# Designing a minibinder for the signal recognition particle 19 kDa protein

A tryptophan stands out at this site, with a second tryptophan beside it, a proline nearby and a scattering of arginines and lysines beyond. It belongs to our target, the signal recognition particle 19 kDa protein from Candidatus Methanomethylicaceae.

Target sequence: MKLGKREGQFIVWPQYIDSSKSRSRGRMIPKEKAVDSPTAEEILEACKELSCAAQIESDKKFPSAWWERTGRVLVSRKGNAKKGELLIRISGLISRRRSLKKKL

Starting minibinder, 63 residues: GPAGAEPPSEAELEEMGYEDDDLQNGYRSARDNVRRGIYPAQSRRLAATLKRMLKKRGAWRPQ

A model of the two together, with the target as the first chain:
Amino acid sequence: MKLGKREGQFIVWPQYIDSSKSRSRGRMIPKEKAVDSPTAEEILEACKELSCAAQIESDKKFPSAWWERTGRVLVSRKGNAKKGELLIRISGLISRRRSLKKKL
Amino acid sequence: GPAGAEPPSEAELEEMGYEDDDLQNGYRSARDNVRRGIYPAQSRRLAATLKRMLKKRGAWRPQ
């Protein structure tokens, strides 16, 4: 059984949507649409809100920033969804959730 | 911390299921680390590993 290929899944690294990272450091969306220092847990919760199956791989290291030990999230692709659109939606949901938690 | 800050080994990278574009982006970023002095020895080794992996896959694109 071949288990190393992830068809129908996107790999989402926190660095991909981190506003504190330049594009050369891994950011894949515009800085103004990114969120500061997101965690794999925040990405997972955003995926749940989008009804996307997802799982955290906490021991994986982002290659060019391996020391950050952020882990990553494997996200099931829904239909013909594009990775960039998914990343922007995840980032926006994280920002919204952070804003809601500050209202007490 | 710095003591546990070794880049992923080739074996770890193979297990992670990276696509060719992810490996190429990693190579580019590791070279940028070297230019900026960010863990330059480790980043140099990582860049070499990523290049070797891309070549084995027939996906290496000279920079």

Nothing here is measured: the structures are modelled, and each effect on binding reflects how a prediction model rates the interface. Every round tests one binder replacement against the reference, the best design so far.

Round 1. What does N33W do in the binder's second helix? Result: it is predicted to weaken binding. Asn33 hydrogen-bonds to the target's Arg25 and Ser64 backbone. With tryptophan, the model cannot place the binder reliably, suggesting that a bulky ring is a poor substitute for the small amide.

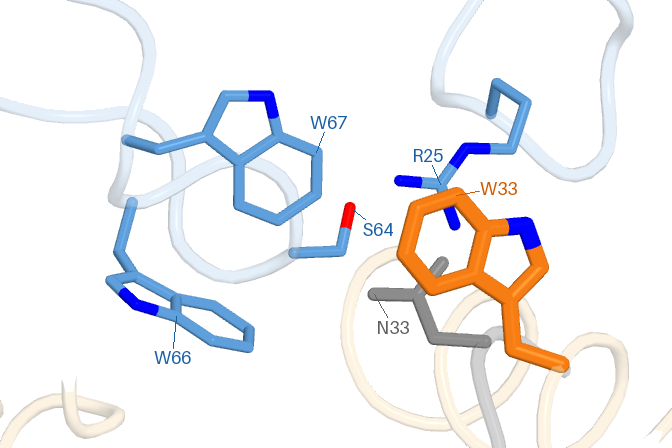
N33W, with the old side chain in gray, the new one in orange, and target Arg25, Ser64, Trp66 and Trp67 in blue. The close-ups each come from a single predicted structure, whose polar contacts are dashed; the text counts only contacts that most of the models share.

Round 2. How does E6M fare in the opening loop? Result: predicted binding is about the same. Glu6 only grazes target Lys61 and Trp66. Met6 forms a backbone hydrogen bond to Lys61, but binder Pro8 loses its packing against Trp66, so the changes may cancel. The reference stays.

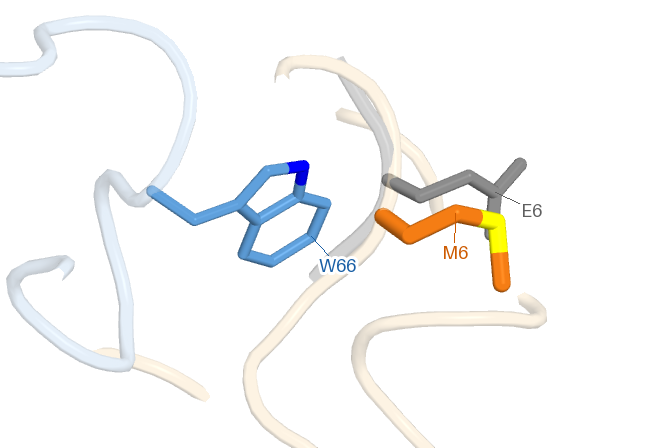
E6M beside target Trp66.

Round 3. What follows from R36M in the second helix? Result: the predicted effect is negative. Arg36 lies close to target Arg25, and like charges ordinarily repel. Yet neutral methionine leaves the binder's placement uncertain, an outcome the contacts do not explain.

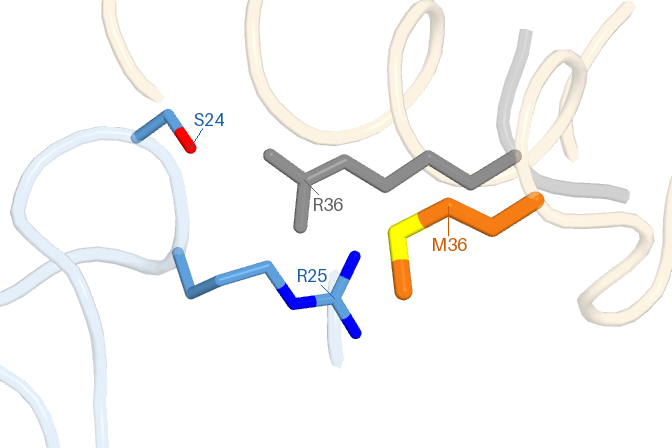
R36M with target Ser24 and Arg25.

Round 4. What about P7I, back in the opening loop? Result: it is predicted to impair binding. Pro7 rests against target Trp66, whereas the isoleucine variant finds no dependable fit. Proline both stiffens a loop and sits well against aromatic rings, and either property may matter here.

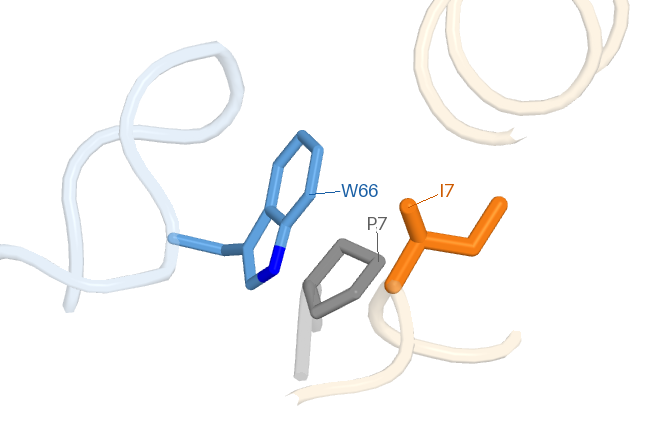
P7I next to target Trp66.

Round 5. How does N33P compare with the reference? Result: it is inferior by the score. Proline cannot reproduce the asparagine's hydrogen bonds to target Arg25 and Ser64, and no convincing complex emerges. It may also distort the second helix.

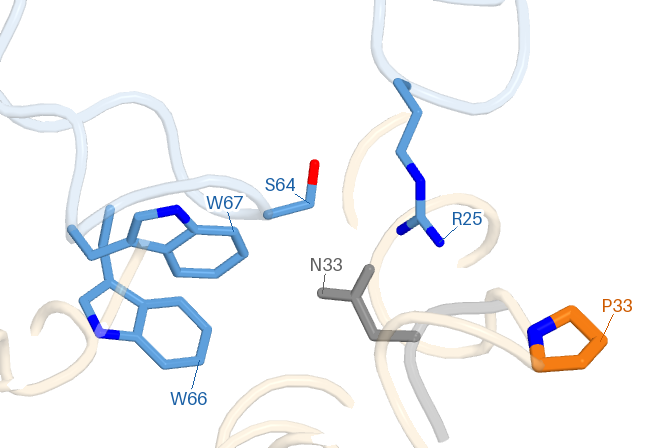
N33P laid onto the earlier design's pose, with target Arg25, Ser64, Trp66 and Trp67.

Round 6. What happens with S29R, one helical turn earlier? Result: the predicted effect is neutral. Ser29 hydrogen-bonds to the backbone of target Ser24, while the longer arginine lies against Ser24, Arg25 and Phe62. Meanwhile, binder Pro8, Leu13 and Leu46 lose their packing against target Pro63, perhaps offsetting the gain. Serine stays.

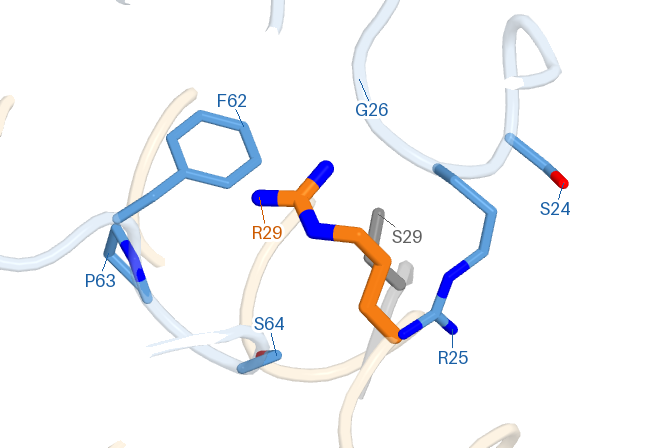
S29R among target Ser24, Arg25, Gly26, Phe62, Pro63 and Ser64.

Round 7. What does L13N do in the first helix? Result: it is predicted to strengthen binding greatly. Leu13 packs against target Pro63, which the smaller, polar asparagine hardly reaches. Elsewhere, binder Tyr18 and Asp22 settle against target Ile11, and binder Glu19 gains a salt bridge to target Arg77, although binder Pro8 and Leu46 give up packing against target Trp66. The benefit therefore seems indirect, perhaps letting the stretch after the first helix sit more snugly. L13N is carried forward in the new reference.

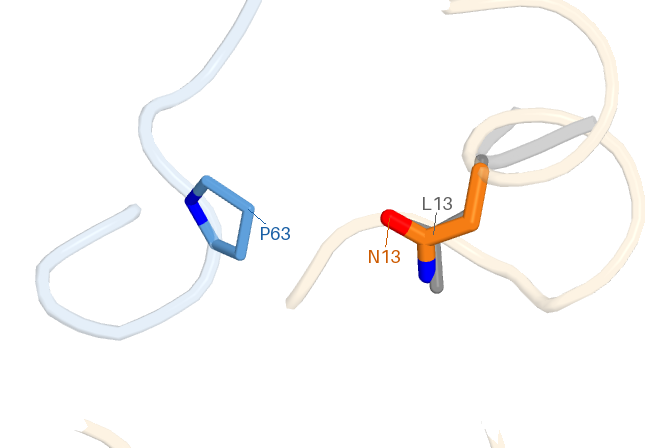
L13N near target Pro63.

Round 8. How does N33D fare on this background? Result: the predicted effect is strongly negative. Aspartate forms a salt bridge with target Arg25 but loses the hydrogen bond to the Ser64 backbone. The binder shifts, its Pro2 meeting target Trp66 and Trp67 while its Tyr18 leaves Ile11 and its Glu19 leaves Arg77. Together with the tryptophan and proline variants, this suggests the position needs a compact side chain that can both donate and accept hydrogen bonds.

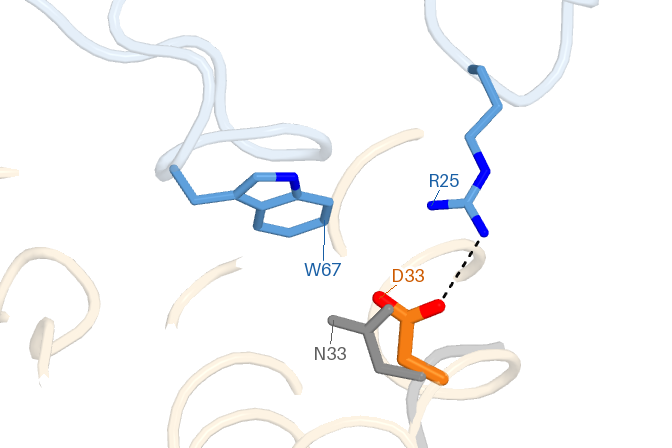
N33D with target Arg25 and Trp67, the old binder laid onto the new pose.

Round 9. What comes of D20P at the start of the second helix? Result: it is predicted to improve binding. Neither residue keeps a consistent contact with the target. Farther along, binder Arg28 and Ser29 gain packing against target Ser24 and Arg25 respectively, while binder Glu19 loses a salt bridge to target Lys83. Proline often suits a helix's first turn and may steady this one. D20P joins L13N in the reference.

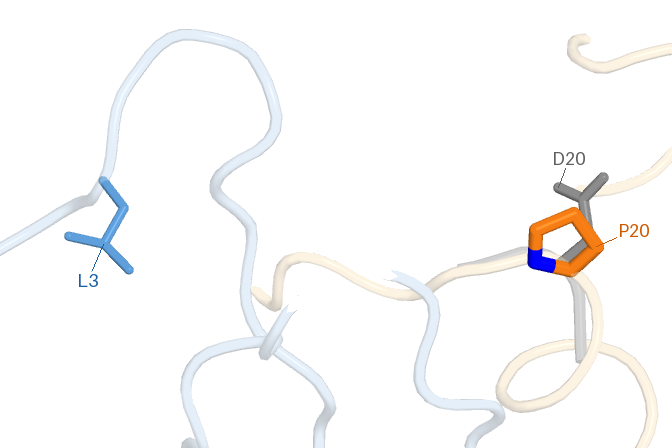
D20P with target Leu3.

Round 10. What does M16R do at the end of the first helix? Result: it is far inferior by the score. Met16 packs against target Lys60, and its backbone hydrogen-bonds to target Arg72. Arginine keeps that bond but trades the packing for a hydrogen bond to the target's Lys61 backbone, and binder Asp22 comes away from target Ile11. A positive charge may be unwelcome among these basic residues.

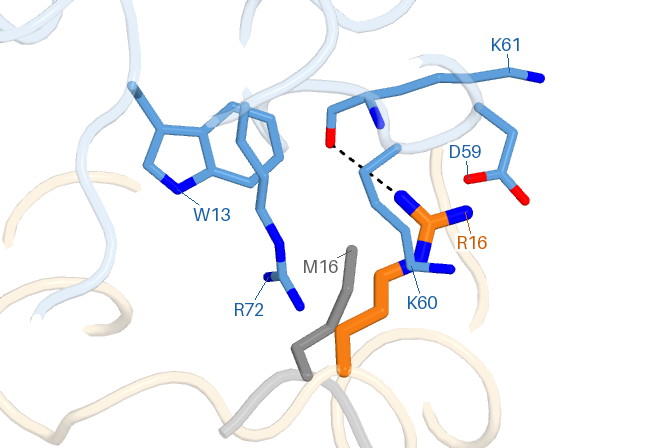
M16R amid target Trp13, Asp59, Lys60, Lys61 and Arg72.

Round 11. And M16F at the same position? Result: it is predicted to weaken binding sharply. Phenylalanine preserves the packing against target Lys60 but loses the backbone bond to Arg72. Binder Asp21 also loses its salt bridge to target Lys83, and Asp22 again leaves Ile11. Methionine may suit this spot by being both uncharged and flexible.

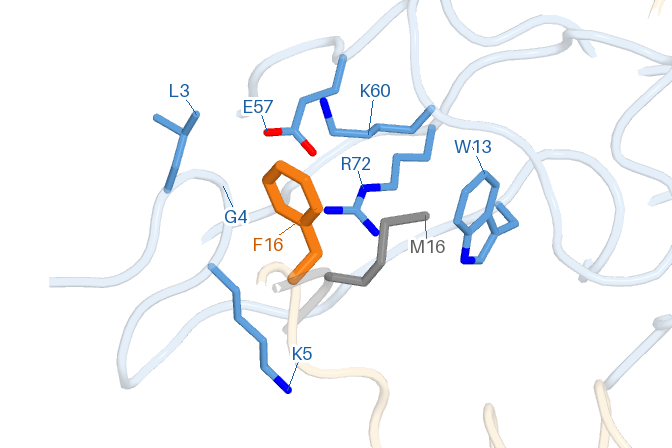
M16F with target residues including Trp13, Lys60 and Arg72.

Round 12. How does L46Q play out in the third helix? Result: the predicted effect is negative. Leu46 lies against target Pro63 and Ser64. Glutamine instead hydrogen-bonds to the Pro63 backbone and leans on Trp66. Despite some new packing elsewhere, binder Tyr18 parts from target Ile11, and binder Asp21 from target Met28 and Lys83. Leucine's nonpolar fit may help keep those distant contacts aligned.

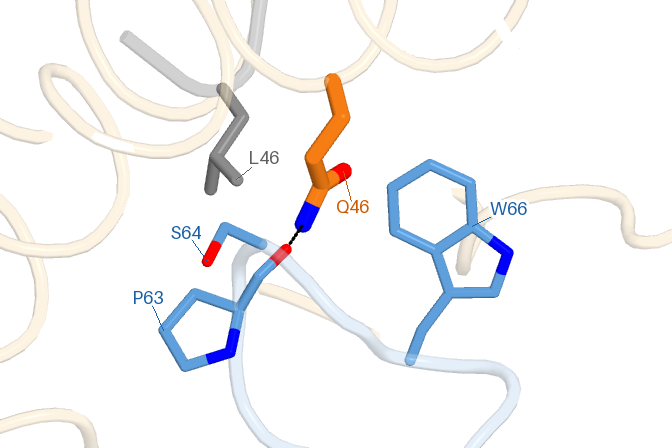
L46Q beside target Pro63, Ser64 and Trp66.

Round 13. What happens with G17V, in the loop between the first two helices? Result: it is predicted to impair binding severely. Gly17 just brushes target Ile11, and valine makes only a glancing contact with target Arg72. The binder moves, gaining opening-loop contacts with target Lys61 and Trp66 while its Asp21 loses Met28 and Lys83 and its Asp22 loses Ile11. A branched side chain may strain this turn.

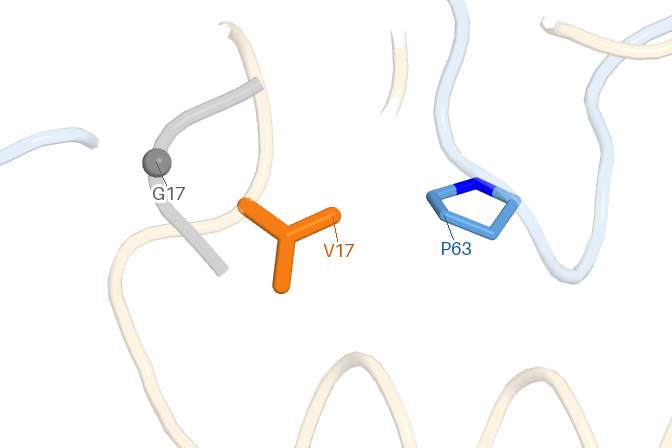
G17V with target Pro63, the old binder laid onto the new pose.

Round 14. What about G17W? Result: it is much inferior by the score. Tryptophan reaches target Lys5, adding packing that glycine lacks. However, binder Met16 loses its backbone bond to target Arg72, and binder Asp21 and Asp22 lose their respective contacts with target Lys83 and Ile11. Both replacements suggest that the turn relies on glycine's small size or backbone freedom.

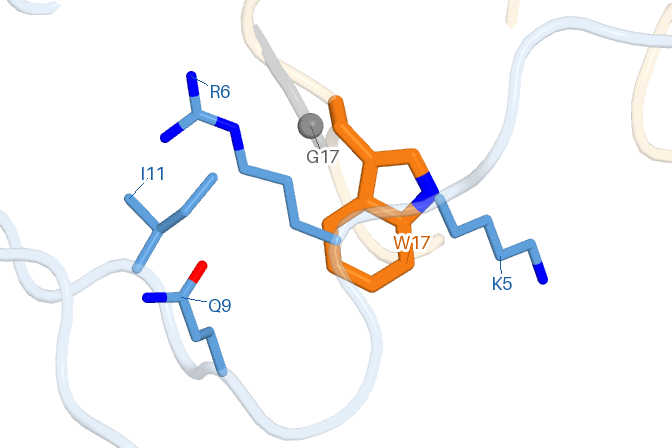
G17W near target Lys5, Arg6, Gln9 and Ile11.

Round 15. How does E19F fare in the same loop? Result: the predicted effect is large and negative. Glu19 forms a salt bridge with target Arg77, which phenylalanine cannot do, and the model no longer settles on a trustworthy arrangement. The charge pair may be an anchor.

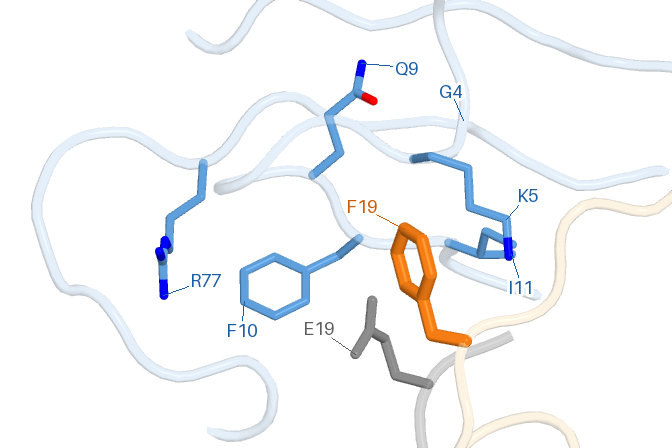
E19F with target residues including Lys5, Ile11 and Arg77.

Round 16. What does E19S do there? Result: it is predicted to weaken binding substantially. Serine loses the bridge to target Arg77 and only skims Lys83. Binder Tyr18 swaps target Ile11 for Trp13, and binder Asp21 loses target Met28 and Lys83. Since small polar and large aromatic replacements both fare poorly, glutamate's charge and reach are probably what count.

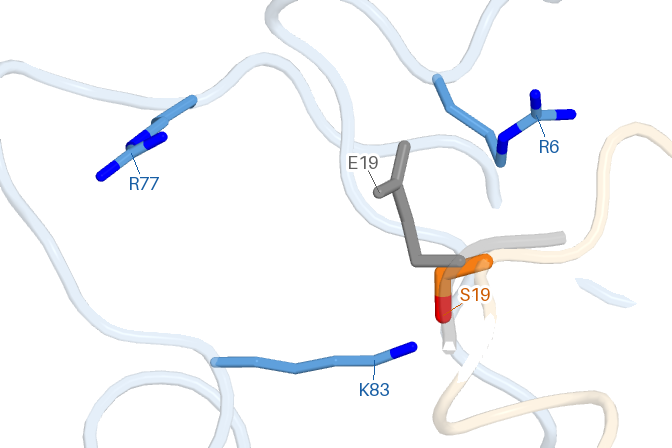
E19S with target Arg6, Arg77 and Lys83.

The best design overall carries L13N and D20P. It is predicted to bind far better than the starting design, and its interface is modelled with confidence.

Final sequence: GPAGAEPPSEAENEEMGYEPDDLQNGYRSARDNVRRGIYPAQSRRLAATLKRMLKKRGAWRPQ

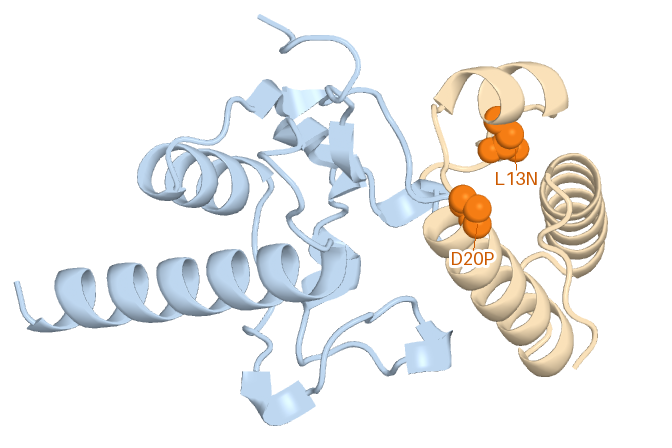
The whole final complex, with the target in pale blue, the binder in pale orange and the side chains changed by L13N and D20P as orange spheres.

What does this target want from a binder? The predictions favor acidic side chains facing its basic ones: binder Glu19 with target Arg77, Asp21 and Asp22 with Lys83, and Asp32 with Arg25. Binder position 33, however, is best served among those tried by a neutral asparagine linking target Arg25 and the Ser64 backbone.

They also favor keeping nonpolar surfaces covered. Binder Pro7, Ile38, Tyr39 and Gln42 lie against the target's Trp66 and Trp67 patch, Leu46 against Pro63 and Ser64, Tyr18 against Ile11, and flexible Met16 against Lys60. Several of these roles, like those of the aspartates, rest on modelled contacts alone. Residues with little direct contact matter too, with asparagine preferred at binder position 13, glycine at 17 and proline at 20.

The predictions argue against crowding the binder's Gly17 turn, putting a positive charge or rigid ring at 16, removing the acid at 19, or making position 46 polar. They also disfavor isoleucine for Pro7 and methionine for Arg36, even though the latter removes an apparent charge clash.